Designing a minibinder against archease

The target is archease, a protein that assists RNA ligation. The site we are looking at combines a helical surface, rich in acidic side chains around an exposed phenylalanine, with neighboring strands and loops that mix hydrophobic and charged residues.

The target sequence is: MEASYQFIDHTADVLFKAAAKTLPELFEQCGLAVEETQVDLSKVEQKKKTRFSVEGKDTERLLFNFLDELLFYKDAEQLLFNRFEIEIKEKEGGFKLHCIAHGEKLDVEKHHPKVDVKAITMHLFKVEKKRNGWEAQVLIDI

The starting binder, a helical protein of 65 residues, is: VENLTPEQQAKLAAQIRAAQEKFIAKLGDDRKVNRAARKEFRKELDRLLAENGAPSSFVQLVLVR

Co-folded model of the target and the binder:
């Protein structure tokens, strides 16, 4: 075996920032950013409601789990969402989130999807309380 | 996919559908299990695309009808 090295193609990433006055509104903006990466949201109709809940030990884990759940529905049911109704409650040692997500099944001829989101990463991931609201930064793997 | 013959495309499409069927079959009430199943599914898709030199857009064409 000869000594060697080889460059391997690396998957691209998308970094976004979001801000809002409340935590539920911040989560909604992050969800919209993930969905907008995949499709022009103006082409998505609100034909179906999907209910789900996630938990997290802190706000960062909660946001990660919320965004990861959106990818689950996209892969399992081919659902795209463009509106979220979010309630967040602090409970013993963590947070619980309940969401009603609105959208429809992906249709290549209608939506002409842009990119396929593979995963949410914890790299460069932040959720910060600010004086007048909340900010988040998320790196998604495409 | 212009680098694949129609026969190669059909074979890859069948493999992708089989991976999806395996993923769906593992789903249940346990969110940890569901997340693990999705992770396995995405790894298998990456492997299939890399082995065939196919773009990720091929997955959407096959799975979204």
């Amino acid at each position: 075996m000869e000594a060697s090295y080889q460059f391997i193609d690396h998957t691209a990433d998308v970094l976004f920032k979001a801000a809002a006055k409340t935590l539920p509104e911040l989560f909604e903006q992050c969800g919209l950013a993930v969905e907008e990466t995949q499709v022009d949201l103006s082409k998505v109709e609100q034909k179906k409601k999907t209910r789900f809940s996630v938990e997290g030990k802190d706000t960062e884990r909660l946001l990660f789990n919320f965004l990861d759940e959106l990818l689950f529905y996209k892969d399992a049911e081919q659902l795209l969402f463009n509106r979220f109704e979010i309630e967040i409650k602090e409970k013993e040692g963590g947070f619980k989130l309940h969401c009603i997500a609105h959208g429809e099944k992906l249709d290549v001829e209608k939506h002409h999807p842009k990119v396929d989101v593979k995963a949410i990463t914890m790299h460069l991931f932040k959720v910060e309380k600010k004086r007048n609201g909340w900010e988040a930064q998320v790196l998604i793997d495409i | 996919v212009e680098n694949l013959t129609p026969e190669q495309q059909a074979k890859l499409a069948a493999q992708i559908r089989a991976a999806q069927e395996k993923f769906i079959a593992k789903l249940g009430d346990d969110r940890k299990v569901n997340r693990a199943a999705r992770k396995e599914f995405r790894k298998e898709l990456d492997r299939l695309l890399a082995e065939n030199g196919a773009p990720s857009s091929f997955v959407q064409l096959v799975l979204v009808r």

All structures and binding effects here are computed, and none has been checked by experiment. At the outset, the binder's first helix rests against target Phe72 and Ala76, its second offers arginines to target Asp68, Glu69, Asp75 and Asp116, and its third reaches the target stretch from Leu106 to Pro113. Each trial mutates the working design, meaning the best so far, and is compared with it. Only improvements are carried forward.

We begin with p.Phe23Leu + p.Lys32Glu + p.Ser57Thr, and computed binding goes down sharply. In the first helix, Phe23 lies against target Phe72, Asp75 and Ala76, whereas leucine reaches only Asp75. Binder position 32 has no lasting contact either way, and Thr57 gains one with target Val115. Losing the broad aromatic ring is a plausible cause, though this trial cannot separate the mutations.

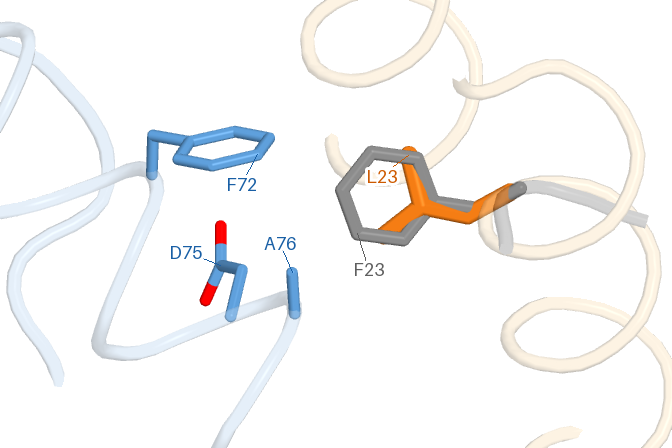
Here p.Phe23Leu is shown with the old side chain in gray, the new one in orange, and target Phe72, Asp75 and Ala76 in blue. The close-ups each come from a single predicted structure, whose polar contacts are dashed; some don't hold up in repeat predictions, and the text doesn't count them.

Next, p.Ile24Tyr + p.Arg38Gln + p.Arg42Trp is predicted to be strongly deleterious. Tyr24 adds a hydrogen bond to target Gln78, and Gln38 and Trp42 each hydrogen bond to target Asp75. But the salt bridges that the arginines make from the second helix to target Asp68, Asp75 and Asp116 disappear. The neutral replacements, taken together, may suit this acidic surface less well.

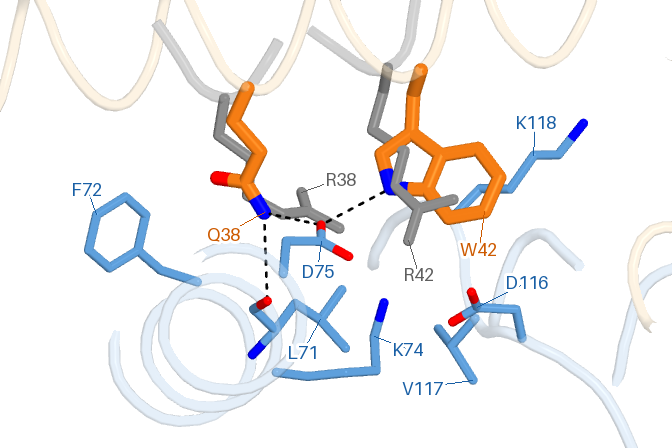
The mutations p.Arg38Gln + p.Arg42Trp appear beside target Leu71, Phe72, Asp75, Asp116 and Lys118.

With p.Phe23Gln alone, computed binding falls steeply. The binder can no longer be placed reliably, so there are no new contacts to read. A polar amide is probably a poor substitute for a ring covering target Phe72 and Ala76.

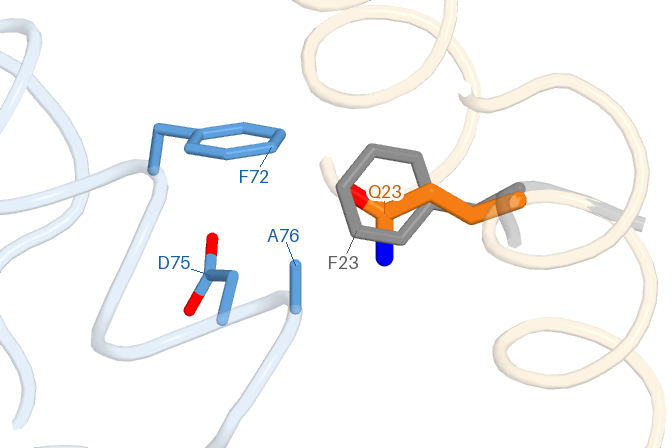
This view shows p.Phe23Gln with target Phe72, Asp75 and Ala76.

One helical turn away, p.Gln20Met is predicted to be neutral. Glutamine only grazes target Asp75 and Gln78, and methionine settles against target Ala76, apparently too modest a gain to matter.

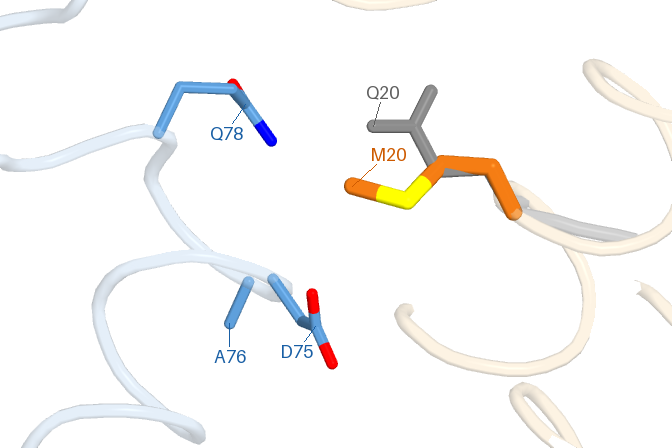
Target Asp75, Ala76 and Gln78 are drawn around p.Gln20Met.

The trial of p.Arg42Leu sends computed binding far down. Arg42 forms salt bridges with target Asp75 and Asp116 and lies along target Lys118, despite the nearby positive charge of target Lys74. Leucine yields no dependable model of the complex, perhaps because it offers those carboxylates no polar partner.

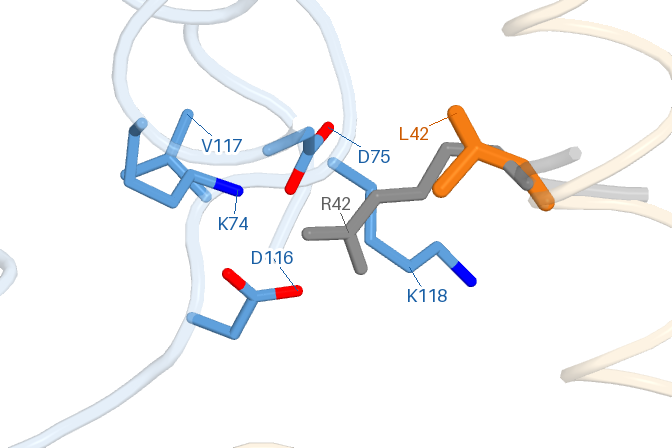
Here p.Arg42Leu is seen with target Lys74, Asp75, Asp116 and Lys118.

For p.Asn34Glu + p.Arg35Leu + p.Arg38Val, the prediction is strongly deleterious. In the working design, Asn34 touches target Phe72, Arg35 engages target Asn65 and Asp68, and Arg38 bridges target Asp68 and Asp75. The variant's placement is uncertain. Removing positive charges while adding a negative one likely works against this acidic helix.

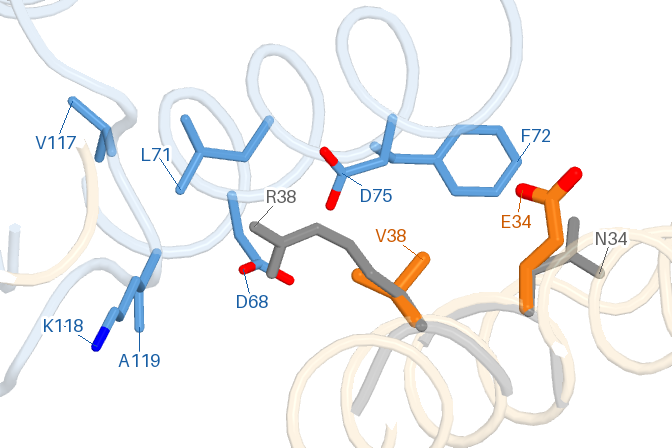
The variant is overlaid on the earlier pose to show p.Asn34Glu + p.Arg38Val near target Asp68, Leu71, Phe72 and Asp75.

Now p.Arg38Tyr makes computed binding drop sharply. Tyrosine still packs against target Leu71, Phe72 and Asp75 and hydrogen bonds to Asp75, but the arginine's salt bridges are gone. Elsewhere, binder Arg35 loses its hydrogen bond to target Asn65, and binder Asp46 its salt bridge to target Lys118.

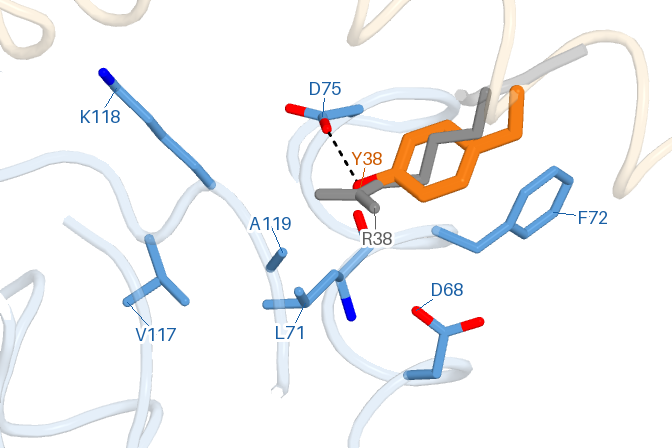
Target Asp68, Leu71, Phe72, Asp75 and Lys118 frame p.Arg38Tyr.

At the same position, p.Arg38His leaves computed binding about unchanged. Histidine also gives up the salt bridges, keeps the packing and hydrogen bonds to target Asp75, so those bridges alone cannot explain the tyrosine result. This time binder Arg35 and Asp46 keep their partners, suggesting that the smaller ring fits without disturbing its neighbors. The working design retains arginine.

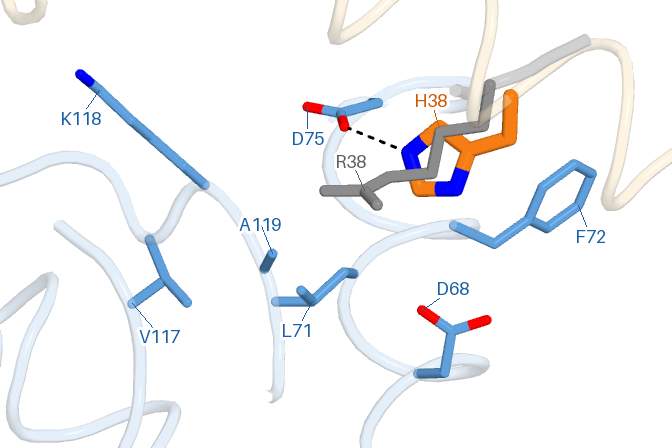
This close-up shows p.Arg38His among target Asp68, Leu71, Phe72, Asp75 and Lys118.

In the third helix, p.Leu63Tyr is predicted to be neutral. Leucine just brushes target Gln78, while tyrosine packs there and hydrogen bonds to target Asp75. Meanwhile, binder Arg38 loses its packing with Asp75 and its hydrogen bond to the target Leu71 backbone, so gains and losses may cancel.

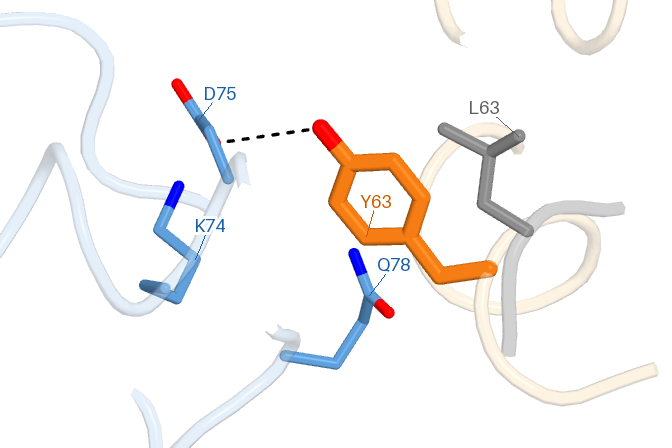
Here p.Leu63Tyr appears with target Lys74, Asp75 and Gln78.

Computed binding goes down with p.Arg42Ser. Serine gives up the salt bridges to target Asp75 and Asp116, but hydrogen bonds to the backbone of target Lys118. That polar foothold may be why it costs less than leucine.

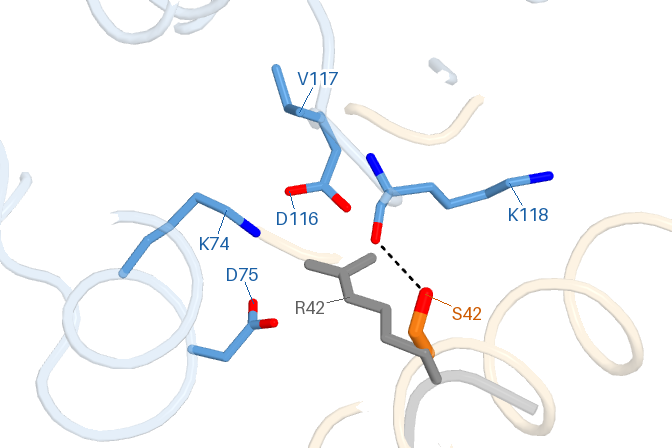
The mutation p.Arg42Ser is drawn beside target Asp75, Asp116 and Lys118.

With p.Ser57Leu, computed binding goes up. Serine has no persistent partner, whereas leucine extends from the third helix onto target Pro113 and Val115, nonpolar loop residues that plausibly favor a larger hydrocarbon side chain. Binder Gln60 leaves Pro113, but binder Leu61 now meets target Val108, and binder Gln20 hydrogen bonds to the target Asp75 backbone. Leu57 joins the working design.

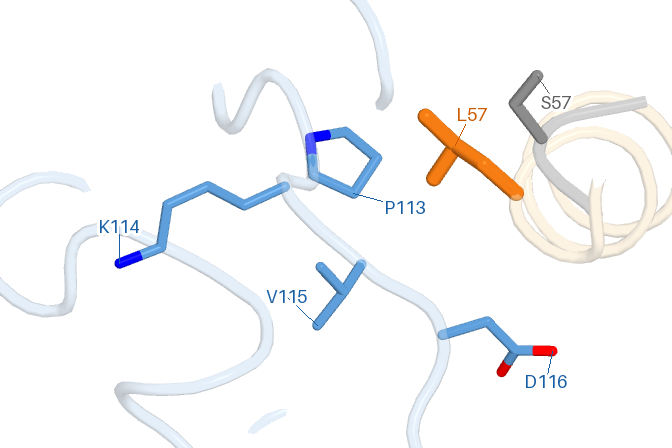
This view places p.Ser57Leu beside target Pro113, Lys114, Val115 and Asp116.

The mutation p.Lys22Arg is predicted to be neutral. It preserves the charge at a first-helix position where neither side chain steadily engages the target.

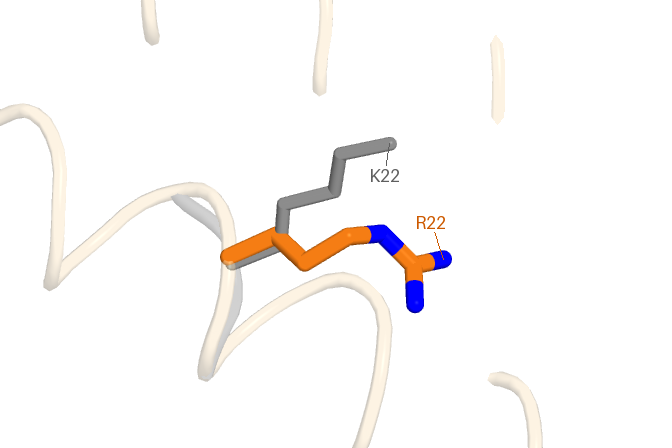
Here p.Lys22Arg is shown with no target residue near enough to draw.

After p.Arg35Asn, computed binding goes far down. Arginine's hydrogen bond to target Asn65 and salt bridge to target Asp68 vanish, asparagine finds no stable replacement, and the binder docks differently. Arginine's reach and charge probably help hold the second helix in register.

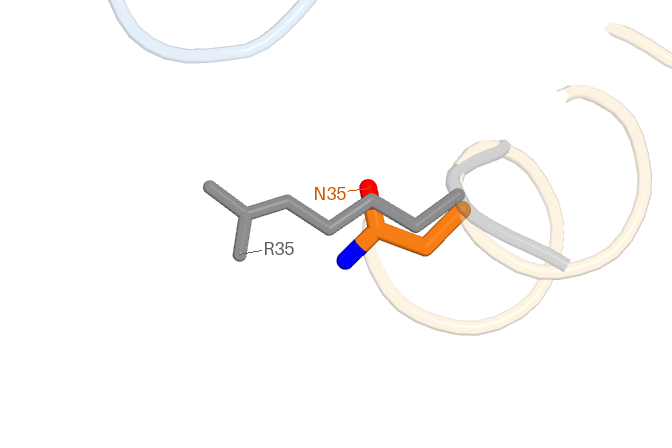
The old binder is overlaid on the new pose to show p.Arg35Asn, with no target residue within drawing range.

Next comes p.Arg42Gly, predicted to be strongly deleterious. Glycine loses the contacts with target Asp75, Asp116 and Lys118, lacks serine's hydroxyl and may also loosen the helix. Across the single mutations here, a polar contact appears useful and a long, positive side chain best.

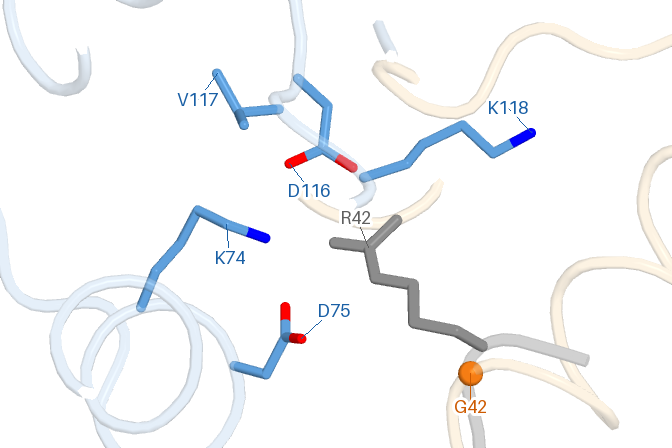
Target Lys74, Asp75, Asp116 and Lys118 accompany p.Arg42Gly.

The trial of p.Leu61Lys lowers computed binding greatly. Leucine rests on target Val108, but lysine ends up against target Ala12 and Ile142 in a different binding arrangement. A positive charge may be unwelcome at the original spot, though the contacts do not show why.

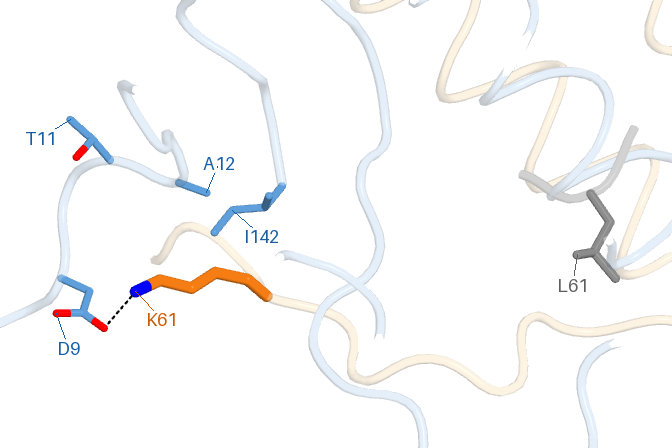
With the old binder overlaid on the new pose, p.Leu61Lys appears near target Asp9, Thr11, Ala12 and Ile142.

The combination p.Arg31Met + p.Arg35Pro + p.Gln60Ile is predicted to be highly deleterious. Position 31 loses target Val54 and Glu69, Pro35 only skims target Asn65 and Asp68, and position 60 loses target Leu106 and Asp116. The binder also shifts. Lost salt bridges and a proline within a helix could both contribute, but no single mutation can be blamed.

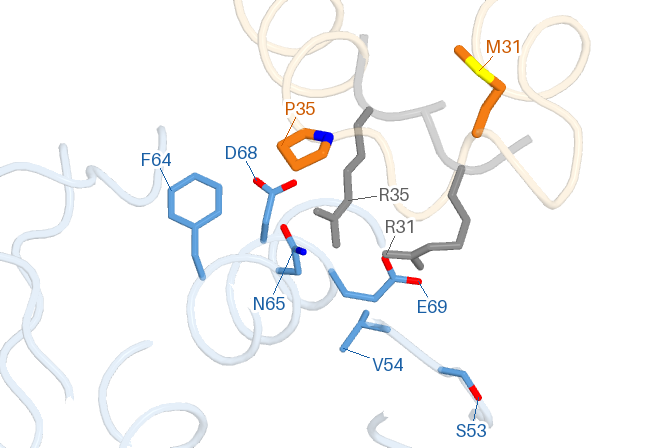
The mutations p.Arg31Met + p.Arg35Pro are shown with target Val54, Asn65, Asp68 and Glu69.

On its own, p.Gln60Met is predicted to be beneficial. Methionine gives up glutamine's hydrogen bond to target Asp116, keeps the packing against target Leu106 and Asp116, and adds target Pro113. Binder Leu57 also gains target Lys114. A flexible, nonpolar chain seems to suit this loop surface, and Met60 is carried forward.

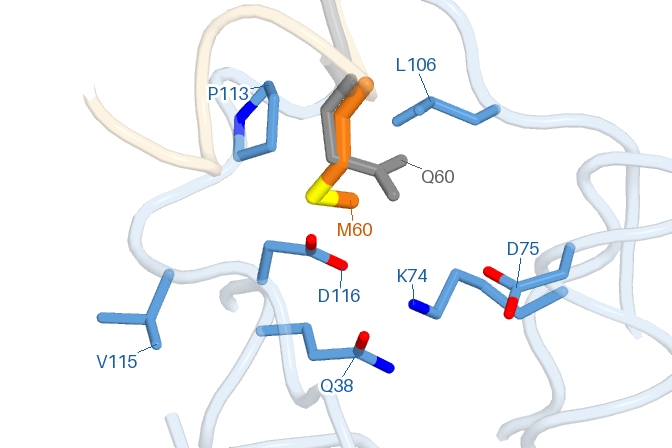
Here p.Gln60Met sits among target Leu106, Pro113, Val115 and Asp116.

With p.Gln20His + p.Lys32Glu + p.Leu61Glu, computed binding goes up. His20 keeps the hydrogen bond to the target Asp75 backbone and adds others to the target's Ala76 backbone and Gln78. Position 32 remains without a steady partner, Glu61 touches target Val108 as leucine does, and binder Arg38 regains packing against target Asp75. The new hydrogen bonds are a tempting explanation, but histidine is never tested alone. All three mutations are kept.

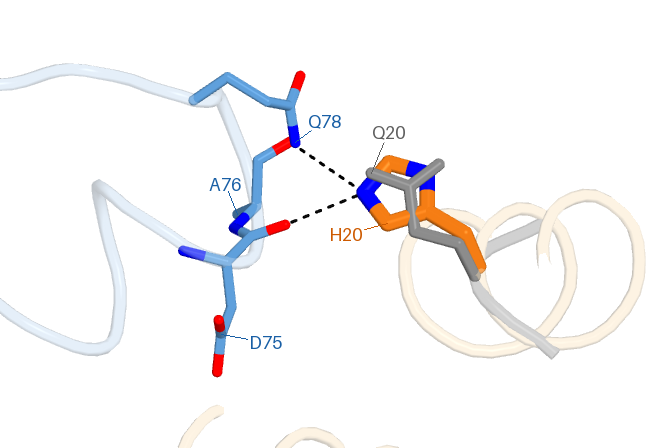
This close-up shows p.Gln20His with target Asp75, Ala76 and Gln78.

The best design overall therefore carries p.Gln20His + p.Lys32Glu + p.Ser57Leu + p.Gln60Met + p.Leu61Glu. Its computed binding is far above that of the start, and its interface is modeled with confidence.

Its sequence is: VENLTPEQQAKLAAQIRAAHEKFIAKLGDDREVNRAARKEFRKELDRLLAENGAPSLFVMEVLVR

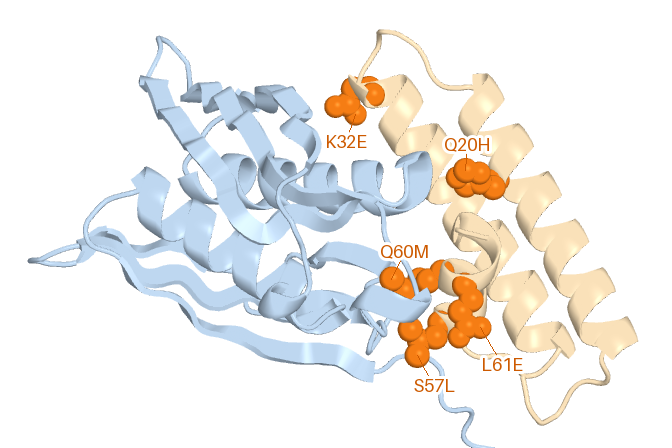
The whole final complex shows the target in pale blue, the binder in pale orange, and side chains that differ from the start as orange spheres.

So what does this target want from a binder? The predictions favor an aromatic ring at binder position 23, covering target Phe72 and Ala76, and arginines at binder positions 35 and 42, reaching target Asp68, Asp75 and Asp116. Binder position 38 accepts arginine or histidine, combining packing with a polar link to Asp75. They also favor hydrophobic side chains at binder positions 57 and 60, here leucine and methionine, against the target loop around Pro113. Binder His20, Glu32 and Glu61 are supported only as a group. The predictions argue against glutamine at binder position 23, trading the arginines at 35 or 42 for shorter, uncharged residues, tyrosine at 38, and lysine at 61.